Minibinder design against an archaeal PUA domain-containing protein

The target was a PUA domain-containing protein from Archaea.

Target sequence: MDEELRRIRAIAEYQFGNGAGLALFPDDARIVHSRNTGRIRHIYLGSTLLATFRPNDGVFTLTIAAAKRLIADISDLAYTVTVREEVAEFISKGKNVFAKHVLSAGEKIRPGDEVIILTKAEVIGVGKALLLSEEMKAFKIGVAVKTRRGAETDA

Starting binder sequence: MVSEEEARRRLREMFIEYYRKWGLPYSDELVDRIVDKLIEAADGQLDLLLRVIRIDLEGVPDSPREAARFMVEFRKSLD

Here is the predicted structure of the unmutated complex.
Amino acid sequence: MDEELRRIRAIAEYQFGNGAGLALFPDDARIVHSRNTGRIRHIYLGSTLLATFRPNDGVFTLTIAAAKRLIADISDLAYTVTVREEVAEFISKGKNVFAKHVLSAGEKIRPGDEVIILTKAEVIGVGKALLLSEEMKAFKIGVAVKTRRGAETDA
Amino acid sequence: MVSEEEARRRLREMFIEYYRKWGLPYSDELVDRIVDKLIEAADGQLDLLLRVIRIDLEGVPDSPREAARFMVEFRKSLD
């Protein structure tokens, strides 16, 4: 196995838990490096972007395609936020998730974490958590997830 | 724990600063309605309310258009 592939899988396992490395980054994943720094920047499967490495955080941000791979392969993924169906269309178009719309949230979620936004187990977005899991569920005010990509906008 | 009176003062100040920063029109009545809804919805969790609102208002991209759009979305979320 390519040493760089092993490394990105290890980061994914640390970030998202057991099984995330293989789920996100199959053997034919293609790693693109920054021309300026030589560091890992993007990971593709064919022409499809899966993830971007954020050097400041040391973790990945996901595309919708990558999020779908994780949901398909990991039945108990901890980094998910499930929202009421009535807001699914807005979230899919890139709008933020407000706390009042959260039905459930993975217990390990901390502010700053990359999270997958779901309705009825369907991926509708990805973004950055702004609240602790308990705050998302209990406090009905404010933004719970700052959406970075909606399923309709990431096409 | 912050008092309700102090929370109202801080919230009013945050929203006025936001509206002024982004050149958005506002009235005292508009801000007071927003603050009233927030205090009611917070159900006594006033320190948490202040933290959440500060994060939301400070997290807007440096764009008047995005700042206006966020405020429309935010106000709708209080319904």

All structures and outcomes here come from computed predictions, and none was measured.

The first variant, G59Q, came out ahead of the starting design in the prediction. Gly59, in the binder's third helix, had offered only a backbone hydrogen bond to the target's Lys146. Glutamine lay against the target's Leu130 and Lys146, and the binder's Ile55 also gained contact with Leu130. The longer side chain probably covered surface that glycine had left bare. This variant became the incumbent.

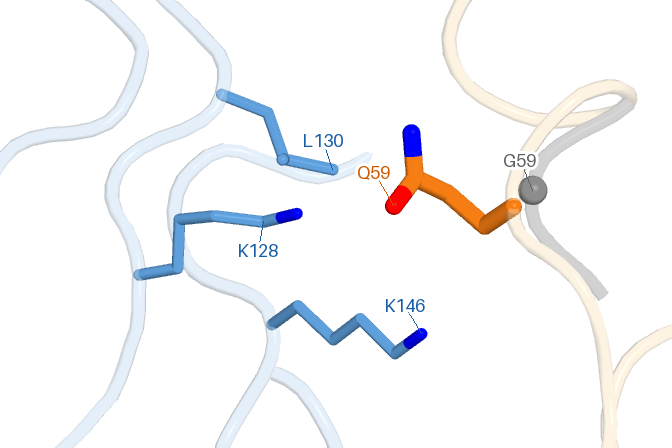
G59Q beside the target's Lys128, Leu130 and Lys146, with the old side chain in gray, the new one in orange and target residues in blue. Each close-up shows one of several predicted models, with close polar atoms joined by dashes; some don't hold up in repeat predictions, and the text doesn't count them.

R33E was expected to help and was carried forward. Neither arginine nor glutamate at this position in the second helix made lasting contact with the target, so the contacts do not explain the gain.

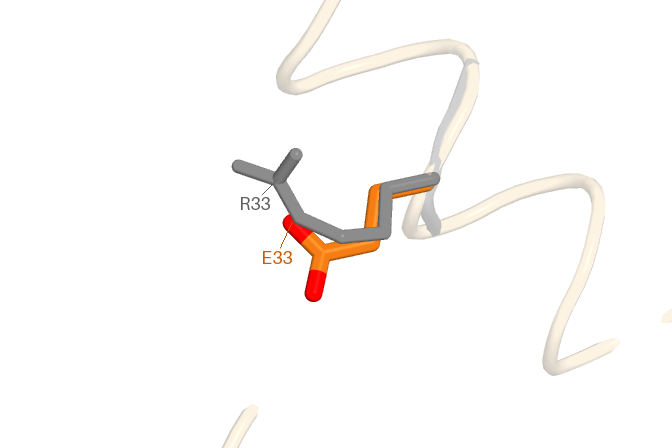
R33E, with no target residue near enough to be drawn.

With F74V, the prediction fell far behind the incumbent. Phe74, in the binder's fourth helix, only grazed the target's Phe98, as did valine. A small, beta-branched residue may have supported the helix and its packing poorly, though the contacts showed no clear cause.

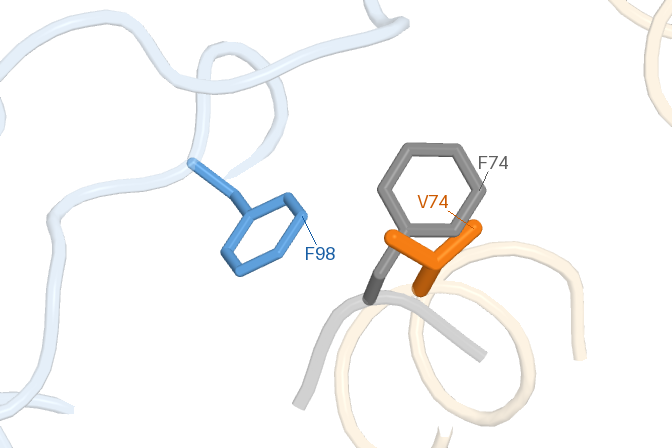
F74V near the target's Phe98.

Q45F was expected to hurt. Gln45, in the loop between the binder's second and third helices, rested on the target's Phe139, whereas phenylalanine hardly reached it. Aromatic rings can pair well, but apparently not from this loop position.

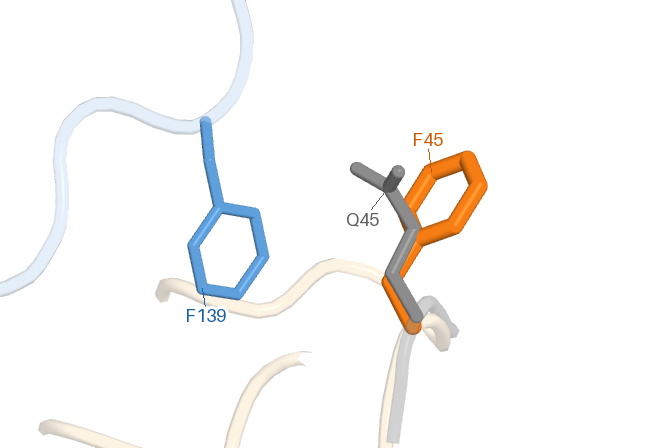
Q45F beside the target's Phe139.

A41F and V52M, made together, came out far behind in the prediction. The binder's Ala41 had sat against the target's Ile141, and its Val52 against Phe139, but the variant could not be placed reliably on the target. Larger side chains may have crowded this hydrophobic patch, although neither change could be blamed individually.

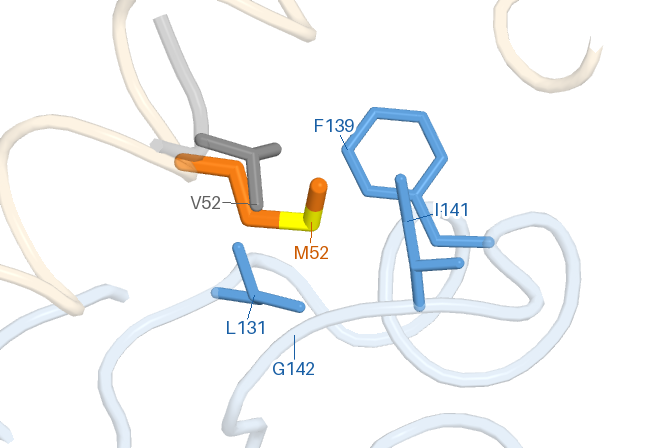
V52M with the target's Leu131, Phe139, Ile141 and Gly142.

A42S moved ahead in the prediction and joined the incumbent. In the binder's second helix, serine lay against the target's Phe139 just as alanine had. The side chain stayed small while becoming more polar, but no new interaction accounted for the improvement.

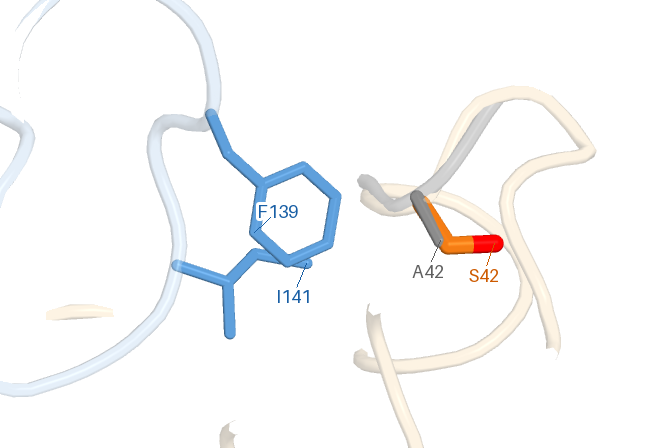
A42S beside the target's Phe139 and Ile141.

The next change, Q45R, was expected to hurt. Arginine retained the loop's contact with the target's Phe139, but other contacts shifted. The binder's Gln59 gained packing on Leu130 and its Glu73 on Lys95, while Leu48 left the target's Glu135, Val60 left Val143, and Gln59 lost a backbone hydrogen bond to Lys146. The losses may have outweighed the gains.

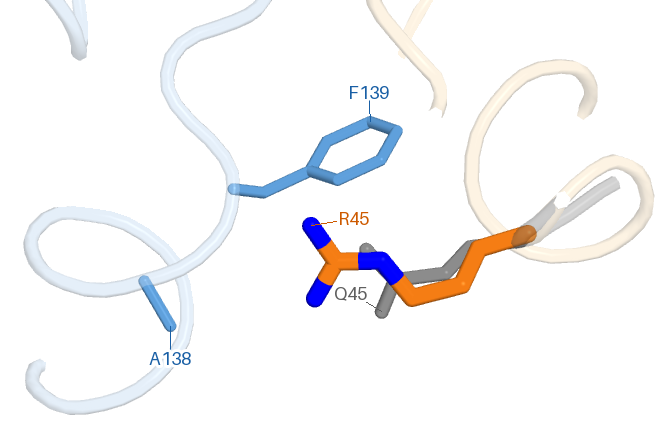
Q45R near the target's Ala138 and Phe139.

S77K landed far behind in the prediction. Ser77, in the binder's fourth helix, had nestled against the target's Phe98 and made a backbone hydrogen bond to Lys100. With lysine, no dependable binding arrangement emerged. A long, positive side chain plausibly fitted badly in a close space beside the target's own lysine.

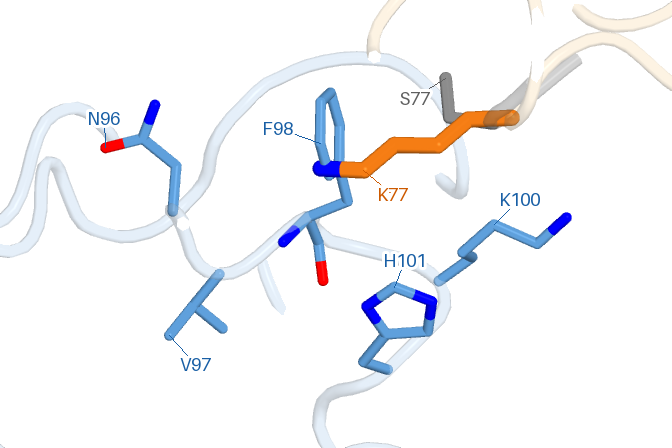
S77K, laid onto the earlier design's pose, with the target's Asn96, Val97, Phe98, Lys100 and His101.

Together, D56N and K76A were expected to help, and both were kept. Like aspartate, Asn56 in the binder's third helix packed against the target's Gly142 and Val143 and hydrogen-bonded to the backbone of Val143. Lys76 had brushed the target's Lys100, while alanine made no consistent contact. Elsewhere, the binder's Gln59 gained a hydrogen bond to Lys128 and packing on Leu130, its Arg69 approached the like-charged Lys95, and its Phe70 left Phe98. A neutral amide may be easier to bury than aspartate, and removing lysine may have eased repulsion, but the two effects were not separated.

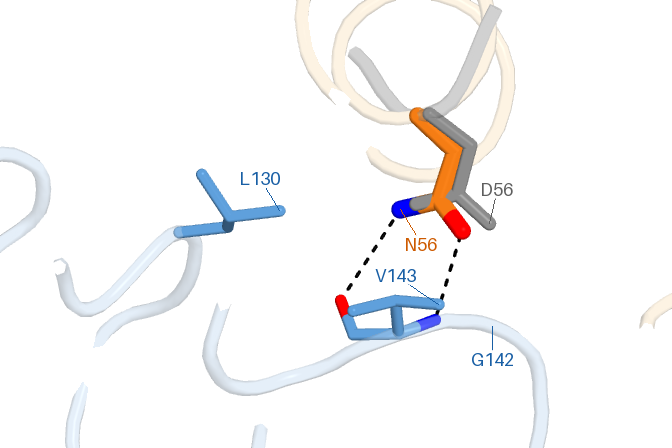
D56N with the target's Leu130, Gly142 and Val143.

The pair A41E and V60A came out far behind in the prediction. Glu41 still touched the target's Ile141, now placing a charge beside a hydrophobic side chain. Ala60, in the binder's third helix, kept the backbone hydrogen bond to Lys146 but lost valine's packing on Val143. The binder's Phe74 also parted from Gly142. Either change could have been responsible.

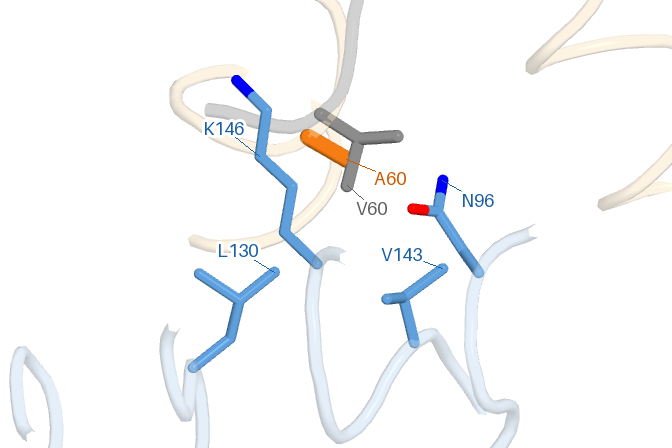
V60A with the target's Asn96, Leu130, Val143 and Lys146.

L48E finished about level in the prediction and was not adopted. Glutamate in the binder's third helix preserved leucine's contacts with the target's Glu135 and Phe139, though it brought like charges together. The binder's Gln59 lost its hydrogen bond to Lys128, and Phe74 its contact with Gly142. The position may be exposed enough to tolerate a charge.

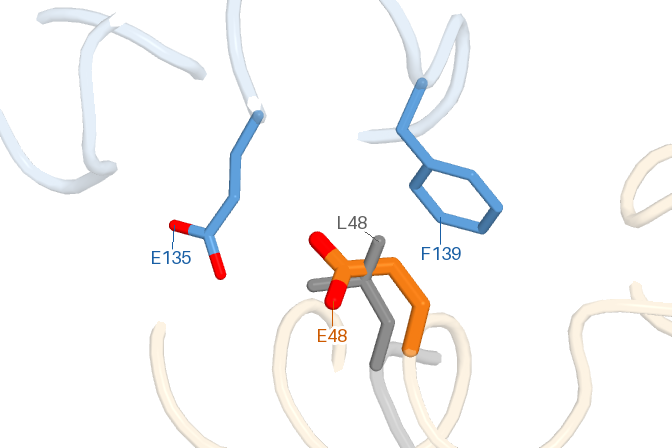
L48E beside the target's Glu135 and Phe139.

F74L was expected to make little difference, and the incumbent stayed. By now the binder's Phe74 packed against the target's Ile141 and Gly142. Leucine only skimmed Phe98 and Gly142, and the binder's Ile55 slipped off Leu130. Set beside the valine result on an earlier incumbent, this suggested that a sizeable hydrophobic side chain mattered more than an aromatic ring.

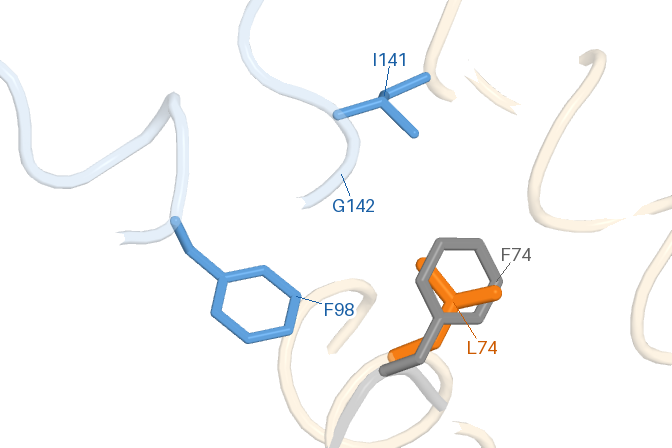
F74L with the target's Phe98, Ile141 and Gly142.

The prediction put L78R behind. Leu78, near the binder's C-terminus, had lightly touched the target's Ile141. Arginine made no persistent contact, and the binder's Glu73 lost its packing on Phe98. Introducing a charge may have unsettled this end of the fourth helix.

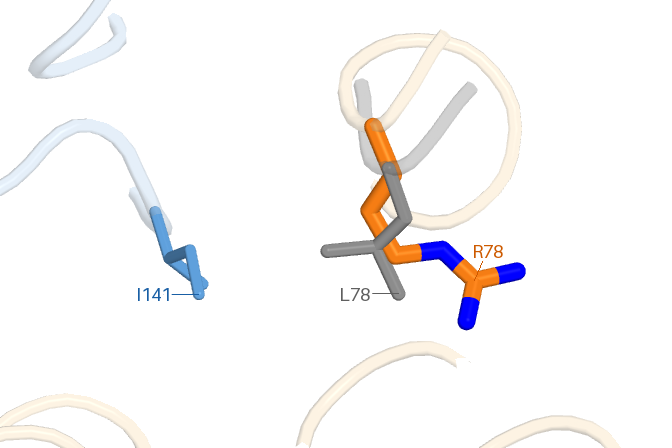
L78R near the target's Ile141.

I55F was expected to hurt a great deal. Ile55, in the binder's third helix, lay against the target's Leu130. Phenylalanine kept that contact and reached Pro111 too, while the binder's Phe74 lost Gly142. Despite its extra reach, the ring may have been too bulky for the helices to seat properly.

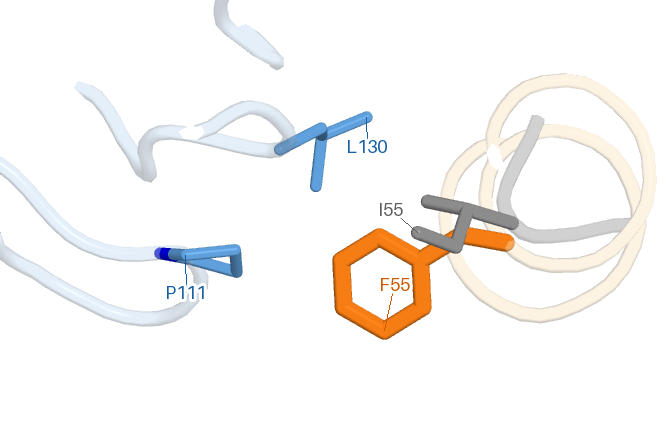
I55F with the target's Pro111 and Leu130.

V52E also trailed far behind in the prediction. The binder's Val52 was set against the target's Leu131 and Phe139. Glutamate touched both, but put a negative charge in hydrophobic surroundings and near the target's Glu135. Burial of that charge, along with repulsion, was the likely cost.

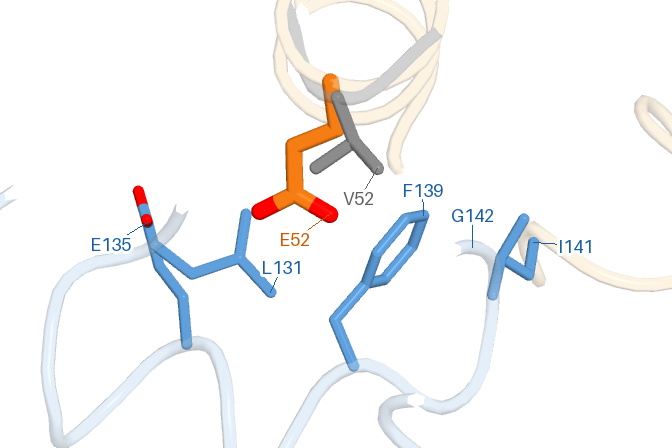
V52E with the target's Leu131, Glu135, Phe139, Ile141 and Gly142.

Combining Q45R with L78I left the prediction about even, and neither was kept. Arg45 stayed on the target's Phe139 and added a hydrogen bond to the backbone of Ala138. Ile78 lost leucine's faint contact with Ile141, and the binder's Ile55 and Phe74 came away from Leu130 and Gly142, respectively. Q45R alone had come out behind on an earlier incumbent, so the difference could have reflected L78I or the changes adopted in between.

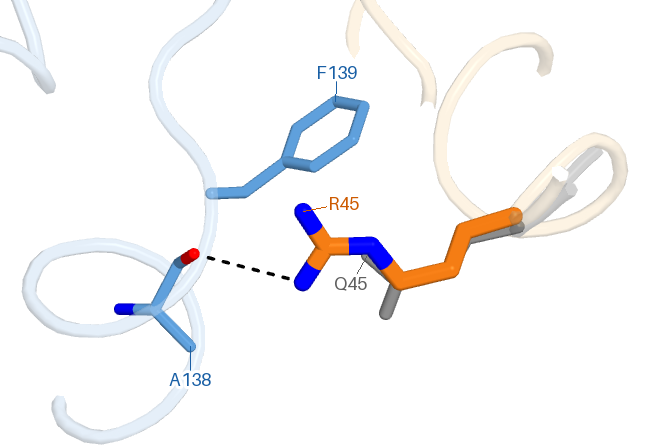
Q45R near the target's Ala138 and Phe139.

For L49F, the prediction came out far behind. Leu49, in the binder's third helix, had spanned the target's Phe139 and Ile141, but phenylalanine held only Ile141. The binder's Ser42 and Gln45 also lost Phe139, and Leu48 lost Glu135, although Leu78 gained packing on Ile141. The larger ring seemed to pry the binder away from Phe139.

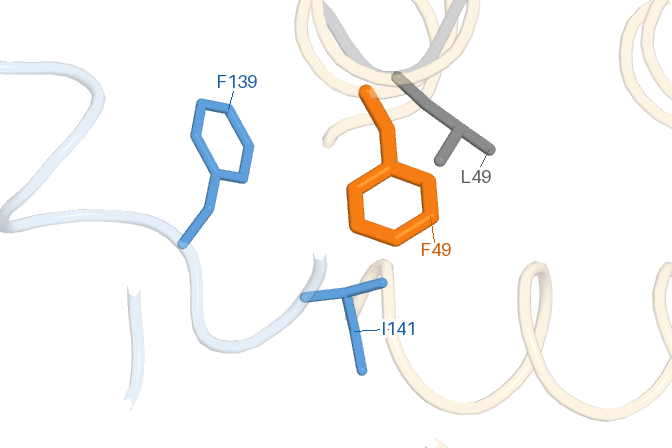
L49F beside the target's Phe139 and Ile141.

The best design carried G59Q, R33E, A42S, D56N and K76A. It came out far ahead of the start in the prediction, with a confidently modelled interface.

Final binder sequence: MVSEEEARRRLREMFIEYYRKWGLPYSDELVDEIVDKLIEASDGQLDLLLRVIRINLEQVPDSPREAARFMVEFRASLD

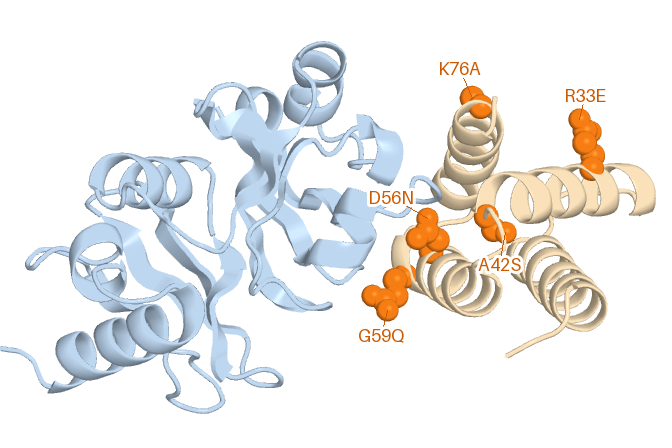
The final complex, with the target in pale blue, the binder in pale orange and side chains that differ from the start as orange spheres.

The predictions favored a close fit over added bulk on the target's hydrophobic surface of Leu130, Leu131, Phe139, Ile141 and Val143. On the binder, that meant aliphatic side chains at Leu49, Val52 and Ile55, phenylalanine or leucine at 74, and small residues at Ser42 and Ser77. Ala41 and Val60 also appeared worth keeping, though they were changed only alongside other positions. Glutamine was preferred to glycine at 59, and nothing tried improved on Gln45. Asn56, introduced together with Ala76, preserved the hydrogen bond to the target's backbone at Val143. The final model also held salt bridges from the binder's Arg51, Asp62 and Glu73 to the target's Glu135, Lys146 and Lys95, respectively, although their importance was untested.

The predictions argued against phenylalanine at binder positions 45, 49 and 55, valine at 74, glutamate at 52, lysine at 77 and arginine at 78. Glutamate was tolerated at 48 and favored at 33, away from the interface.